Mutating a minibinder against a tetratricopeptide repeat protein

The binder covers a mostly helical surface of a tetratricopeptide repeat-containing protein from Enterobacteriaceae. Acidic side chains lie along this surface beside a tryptophan and a valine, with arginines toward one edge.

Target sequence: MTQHEDLDAELDNRITMLVEAGNIHHDNANVTDALAAYQQAWALLPEPKMAWSVTGWVAACLYSACFDLQNFAAAKTWGEIALAANSSAIDTAPLIDLGMACYELKEYDAALNYFAQAWHYGQRRAFQGRPQKYLDYFLQNRTDPSSG

Starting binder, 72 residues: SIREVTRKLKDKAGKKQRDPDTLGYYLARLERAYYSKNDEQIELWLEKLRKFFKKHGLTEEDLQEFLEALKE

A model of the two together, with the target as the first chain:
Amino acid sequence: MTQHEDLDAELDNRITMLVEAGNIHHDNANVTDALAAYQQAWALLPEPKMAWSVTGWVAACLYSACFDLQNFAAAKTWGEIALAANSSAIDTAPLIDLGMACYELKEYDAALNYFAQAWHYGQRRAFQGRPQKYLDYFLQNRTDPSSG
Amino acid sequence: SIREVTRKLKDKAGKKQRDPDTLGYYLARLERAYYSKNDEQIELWLEKLRKFFKKHGLTEEDLQEFLEALKE
């Protein structure tokens, strides 16, 4: 189990406020402005960027903005970063994120693999809040469970 | 358990992908502040959580369930 560190308080607040500003833009459908705010938060992370507890949250937000702008290649890259930063085995969100980006890139074998991993931990609940087409695709194309 | 309460809260948070991620991060920061006995950080992350809960229709009782789980 990897432990992440917290940034010093002033920098942590600056990064947190940038992500929160990005979320406000995102909620208002200003996705380009959201992306810019999230990118500023990422740029402020000291090296090594993977050391910090906030890193996964910033990467997940960058994923979401890139995905909404239909930049699925960039979304996949941010999803990989978010997954690598994730220290909880039962948090299926990065797996679903990666499956979705892979699906949109027509990388269907990879998409099924990520969706299957998410299904292992969360079943149908792992797909809650996501477009129905991804769950439908997984259910129609999944490999039957072993007979055990 | 704290993991089960967190999962239930994330399921209740709005239906946009970003909302469960934000909630999960705030809950994780409150948990770390609680176990570090850092009162300033506890108040900071509680304030963020209360605003998030109000915005997303989660109740004070939902938050109290999480706080009770932290004590275990």

Nothing here is measured: the structures are predictions, and each effect comes from comparing how favorably the modelled interfaces are rated. Each step makes one mutation in the template, the best binder so far, and only an improvement is carried forward.

The first step puts proline in place of Asp11, which sits in the binder's first helix, resting against target Gln128 and hydrogen bonding to it through the backbone. Predicted affinity falls. The proline meets target Gly129, the binder shifts, and its Gln17 no longer leans on target Tyr63 and Arg130. Proline has no backbone NH and strains helices, either of which could unsettle this edge.

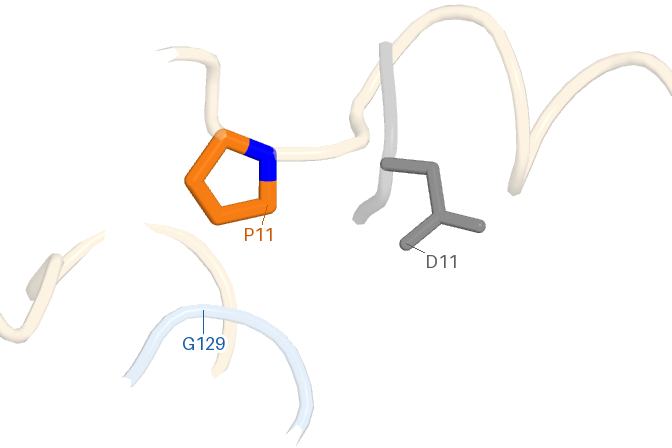
Proline (orange) in place of Asp11 (gray), with target Gly129 (blue) and the old binder laid onto the new pose. The close-ups each come from a single predicted structure, whose polar contacts are dashed; a bond that most other predictions lack is treated as absent in the text.

Next comes lysine in place of Arg29, a second-helix residue that forms a salt bridge with target Asp12. Predicted affinity holds steady. Lysine makes the same bridge, which suggests that either positive side chain can serve here.

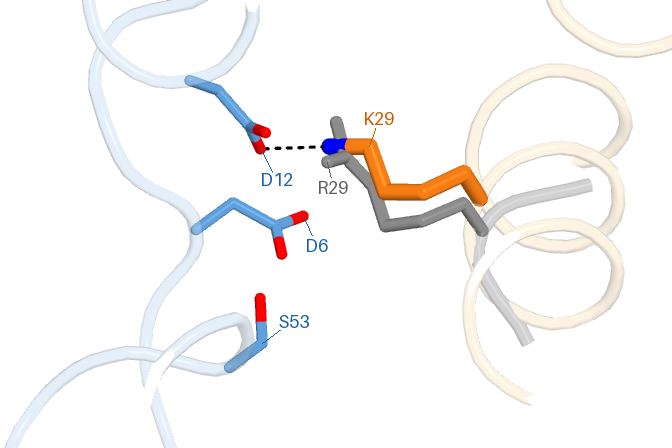
Lysine in place of Arg29, with target Asp6, Asp12 and Ser53.

Tyr26, also in the binder's second helix, lies against target Trp57 and hydrogen bonds to target Glu20. With glutamate in place of Tyr26, predicted affinity is about the same. The Trp57 contact goes and the new acid sits near the like charge of Glu20, but the binder shifts, pairing its Lys15 with target Asp27 and its Tyr25 with target Asp12. Such gains may offset the local loss.

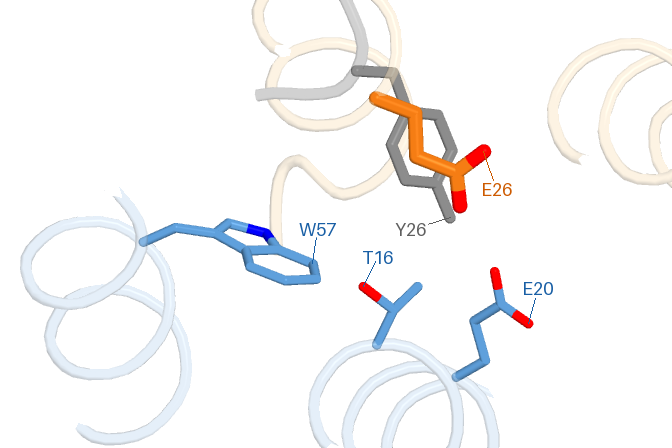
Glutamate in place of Tyr26, with target Thr16, Glu20 and Trp57.

This step tries glutamine in place of Arg18, a second-helix residue that touches target His26 and Ser64, hydrogen bonds to that histidine and forms a salt bridge with target Asp27. Predicted affinity rises, and this becomes the template. Glutamine stays against His26 and hydrogen bonds to Asp27, while binder Asp21 settles onto target Ala60. A neutral hydrogen bonding group apparently fits this site better than arginine, despite the nearby acid.

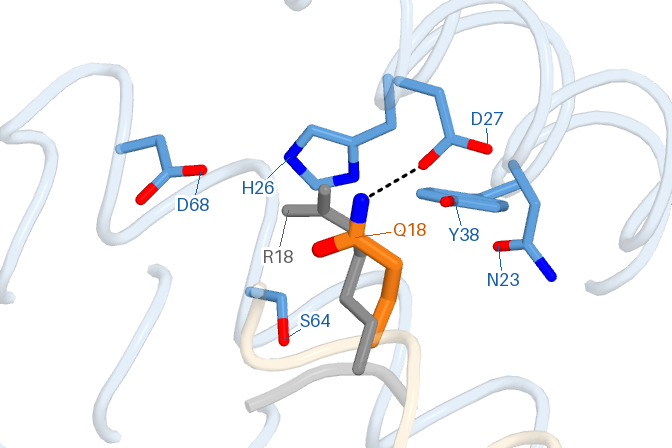
Glutamine in place of Arg18, with target Asn23, His26, Asp27 and Ser64.

Leu44, in the binder's third helix, has no consistent contact with the target. Lysine in place of Leu44 leaves predicted affinity essentially unchanged. The lysine only grazes target Asp12 and Asn13, probably too loosely for its charge to count.

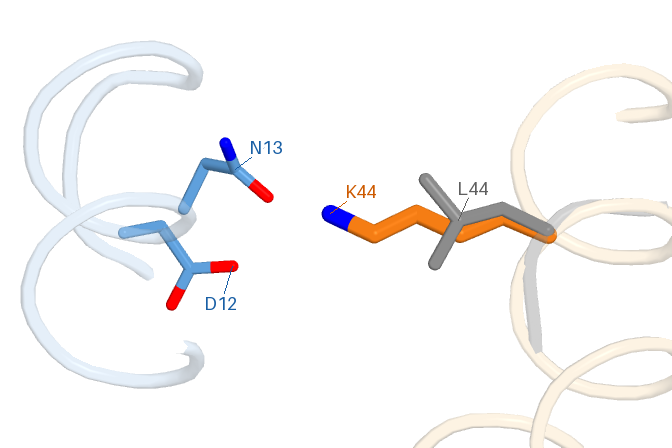
Lysine in place of Leu44, with target Asp12 and Asn13.

In the first helix, glutamate goes in place of Arg3, which rests on target Ile90. There is no appreciable change in predicted affinity. Glutamate rests on the same loop residue, so the contact seems indifferent to charge.

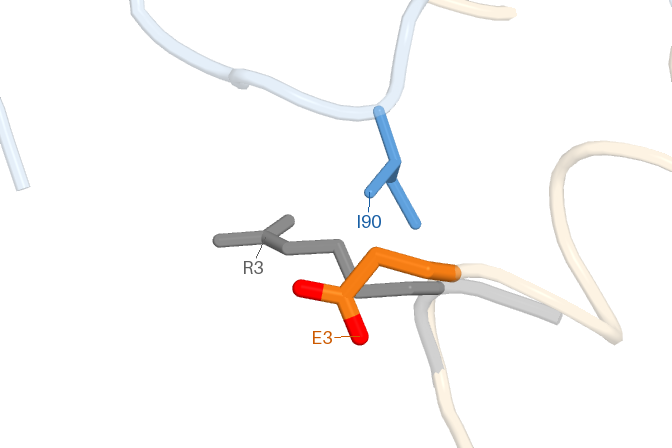
Glutamate in place of Arg3, with target Ile90.

The next mutation is lysine in place of Pro20, which lies early in the second helix and has no regular partner on the target. The result is a rise in predicted affinity, and Lys20 joins Gln18 in the template. The lysine itself only brushes target Gln128. Nearby, binder Lys16 gains a salt bridge to target Asp27 and binder Gln18 a hydrogen bond to target Asn23, while binder Gln17 bonds to target Arg130 and leaves Tyr63 and Asp97. Removing proline may let this stretch of helix sit better, though the step cannot separate that from adding a positive charge.

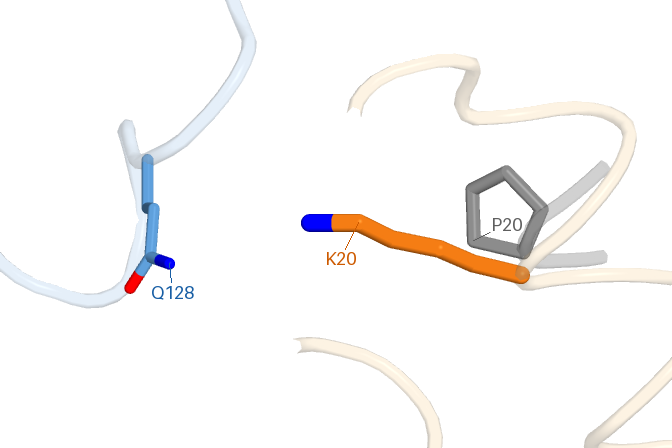
Lysine in place of Pro20, with target Gln128.

In this template, binder Asp11 forms a salt bridge with target Arg125. With threonine in place of Asp11, predicted affinity stays level. The bridge is gone and threonine hardly reaches target Gln128. The acid looks dispensable, which points to proline's backbone as the cause of the earlier fall here.

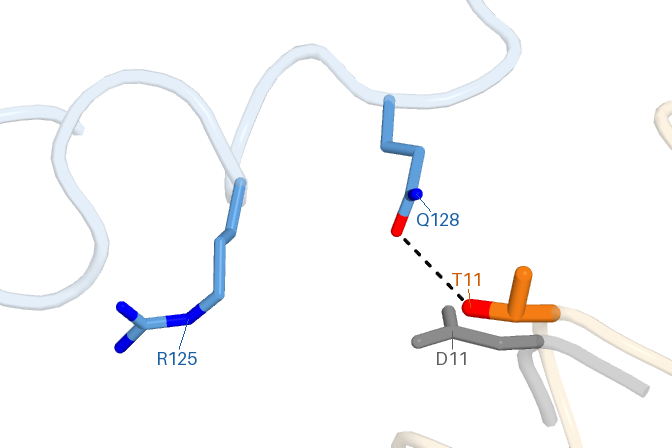
Threonine in place of Asp11, with target Arg125 and Gln128.

Farther along the second helix, valine goes in place of Arg32, which forms a salt bridge with target Asp6 and hydrogen bonds to the backbone of target His4. Predicted affinity scarcely moves. Valine finds no lasting partner, and binder Arg29 loses its own bridge to Asp6. These links near the target's amino terminus seem to contribute little.

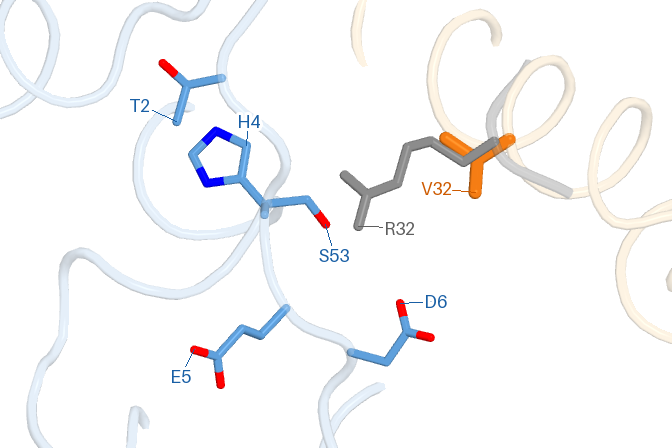
Valine in place of Arg32, with target His4, Asp6 and Ser53.

Lysine in place of Arg32 starts from the same contacts with target His4 and Asp6. Predicted affinity again matches the template. Lysine keeps the bridge to Asp6 yet does no better than valine, as might be expected if water competes for this charge pair.

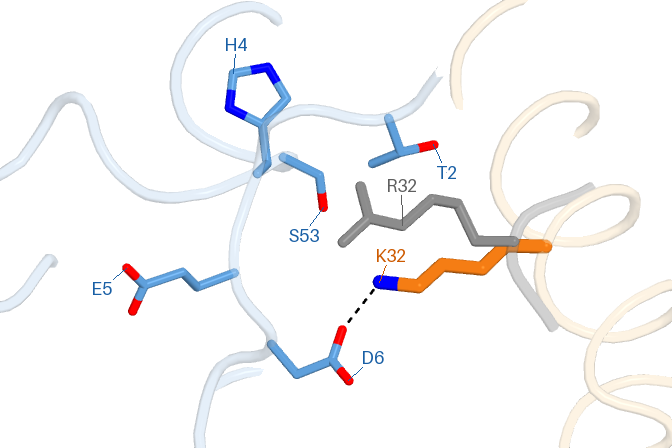
Lysine in place of Arg32, with target His4, Asp6 and Ser53.

The following step puts arginine in place of Tyr26, the binder's partner for target Glu20 and Trp57. Predicted affinity falls sharply. Arginine forms a salt bridge with Glu20 but gives up Trp57, and the links from binder Gln18 to target Asn23 and binder Lys55 to target Asp27 disappear. The new bridge apparently cannot repay these losses. Glutamate also gave up Trp57, but on an earlier template and with a shift that may have compensated.

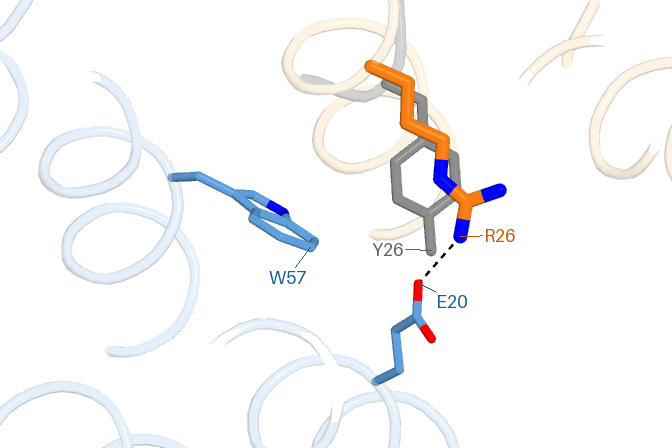
Arginine in place of Tyr26, with target Glu20 and Trp57.

Phenylalanine in place of Tyr26 removes the hydroxyl that bonds to target Glu20 from the ring that lies on target Trp57. Predicted affinity is much as before. The new ring touches both target residues, suggesting that the hydrogen bond is optional when this packing remains.

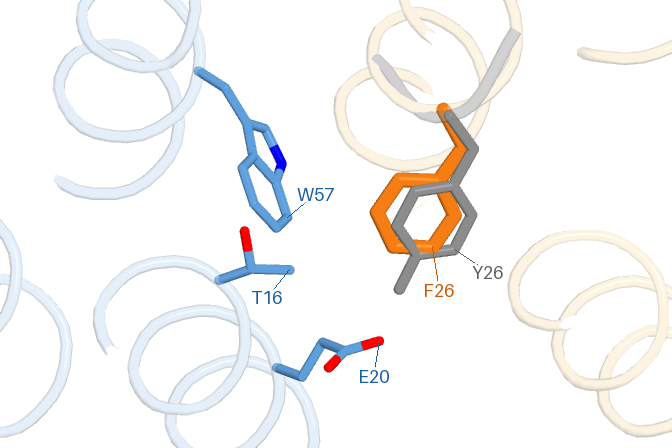
Phenylalanine in place of Tyr26, with target Thr16, Glu20 and Trp57.

Histidine then goes in place of Tyr26, at the same spot by target Glu20 and Trp57. A large fall in predicted affinity follows. Histidine keeps both the hydrogen bond and the tryptophan contact, so the contacts do not explain the result. Its smaller, more polar ring may be a poorer match for the tryptophan surface.

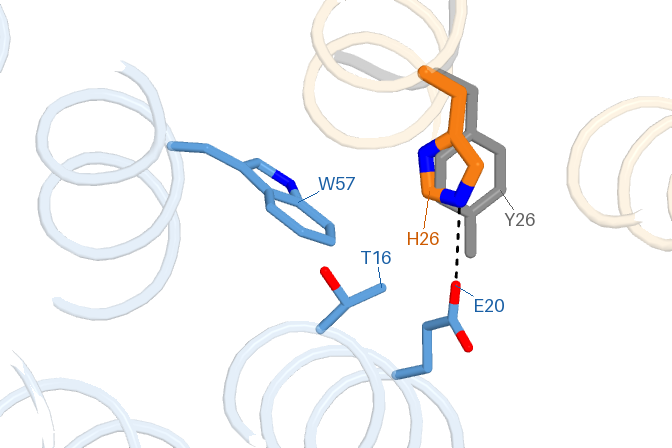
Histidine in place of Tyr26, with target Thr16, Glu20 and Trp57.

Binder Arg29 now bridges to both Asp6 and Asp12 of the target. With histidine in place of Arg29, predicted affinity falls. Histidine offers a hydrogen bond to Asp12 but no salt bridge. Since lysine was tolerated, and the Asp6 bridge has been lost elsewhere without cost, the likely need is a long, positive side chain reaching Asp12.

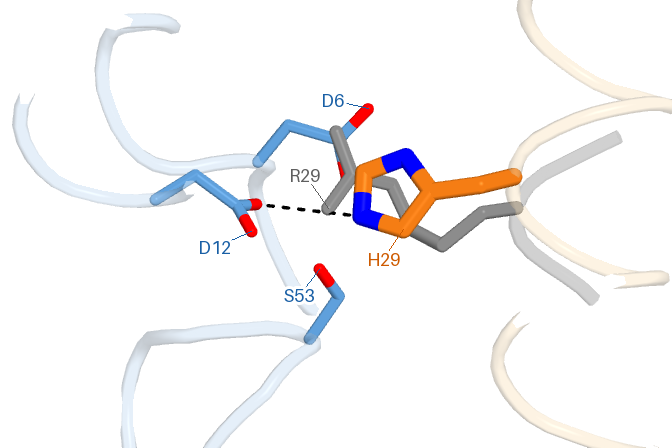
Histidine in place of Arg29, with target Asp6, Asp12 and Ser53.

One helical turn away, valine goes in place of Tyr25, whose ring lies across target Val54 and Trp57. Predicted affinity falls steeply. Valine still touches Trp57 but misses Val54, and neighboring binder Tyr26 comes off Trp57. A short, branched side chain probably cannot cover this hydrophobic patch, and it also suits a helix less well.

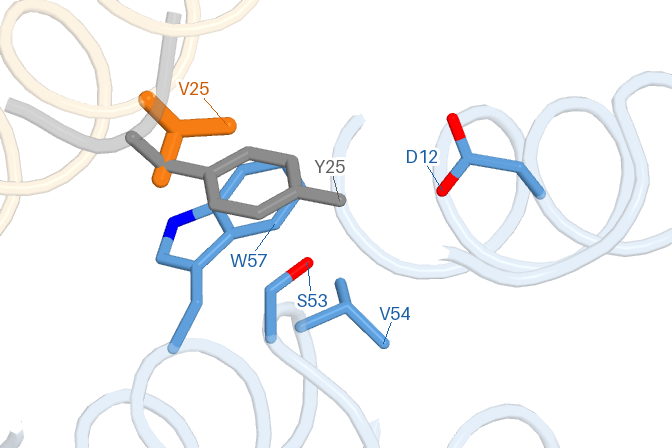
Valine in place of Tyr25, with target Val54 and Trp57.

Another step puts glycine in place of Asp21, a second-helix residue in only light contact with target Trp57 and Ala60. Here predicted affinity falls. Glycine just skims Trp57, while binder Gln17 leaves target Arg130 for Tyr63 and binder Gln18 loses its bond to target Asn23. With so little direct contact at stake, the cost plausibly comes from glycine loosening the helix that positions these neighbors.

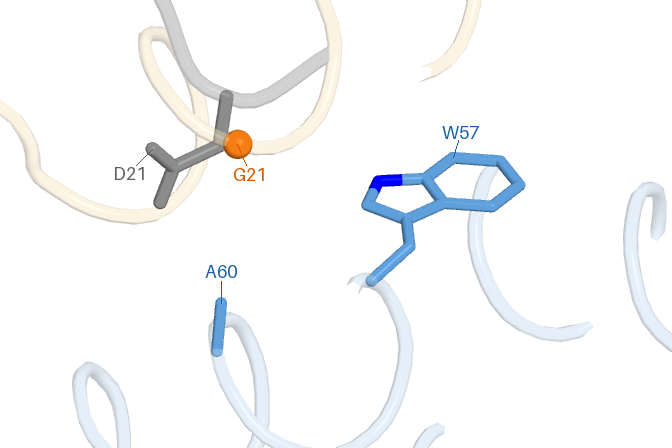
Glycine in place of Asp21, with target Trp57 and Ala60.

Methionine is tried in place of Arg32, the partner of target His4 and Asp6. Predicted affinity neither rises nor falls noticeably. Methionine lies against target Ser53 instead, further evidence that this position accepts varied chemistry.

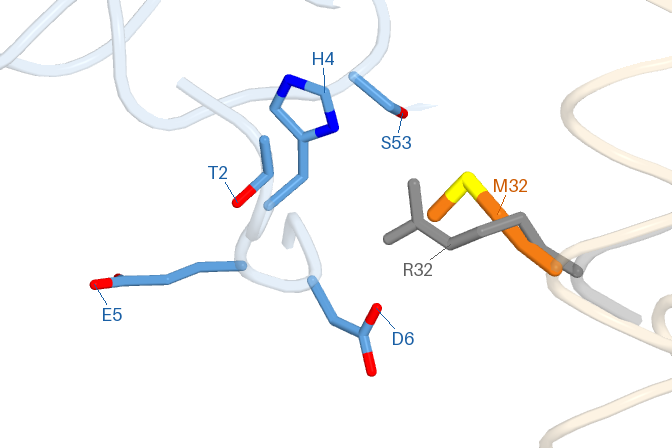
Methionine in place of Arg32, with target His4, Asp6 and Ser53.

Binder Gln18 hydrogen bonds to target Asn23 and His26 and rests against the histidine. With tyrosine in place of Gln18, predicted affinity rises, and the mutation is kept. Tyrosine fits against target Asn23, His26 and Ser64 and hydrogen bonds to both the backbone and the side chain of target Asp27. Binder Asp21 returns to target Ala60, while binder Lys16 loses its bridge to Asp27. The ring likely fills this site more fully while still meeting its polar needs.

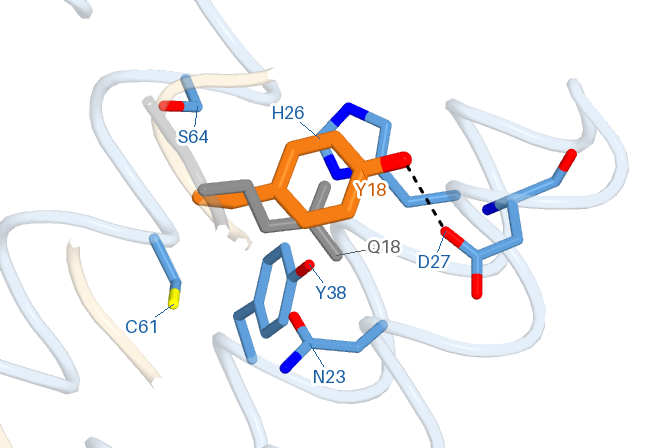
Tyrosine in place of Gln18, with target Asn23, His26, Asp27 and Ser64.

The best design overall has tyrosine in place of Arg18 and lysine in place of Pro20. Its predicted affinity is far above that of the starting binder, and its interface is modelled with confidence.

Final binder: SIREVTRKLKDKAGKKQYDKDTLGYYLARLERAYYSKNDEQIELWLEKLRKFFKKHGLTEEDLQEFLEALKE

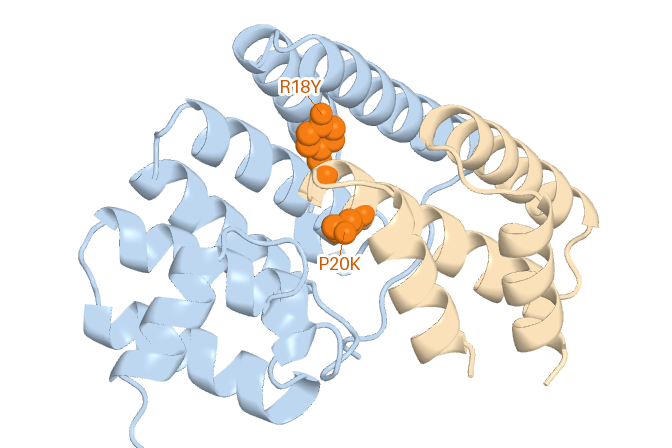
The whole final complex, with the target pale blue, the binder pale orange and the side chains that differ from the start as orange spheres.

The predictions favor an interface carried by the binder's second helix. Position 25 wants a large ring such as tyrosine across target Val54 and Trp57, and position 26 suits tyrosine or phenylalanine against Trp57, with glutamate tolerated in a shifted pose. Position 18 does best with tyrosine, which combines packing by target His26 with hydrogen bonds to Asp27. Position 29 wants arginine or lysine facing target Asp12, and position 20 prefers lysine to proline. Binder Thr22 bonds to target Asn23 and Trp57, and binder Lys48 and Lys55 pair with target Glu20 and Asp27 respectively, though no step tests them.

The predictions argue against proline at binder position 11, glycine at 21, valine at 25, arginine or histidine at 26, and histidine at 29. Positions 3, 32 and 44 are indifferent to the mutations tried. Although much of this surface is acidic, a salt bridge alone is no guarantee of higher predicted affinity, and the modelled gains seem to come more from side chains that fit and a helix that holds them in place.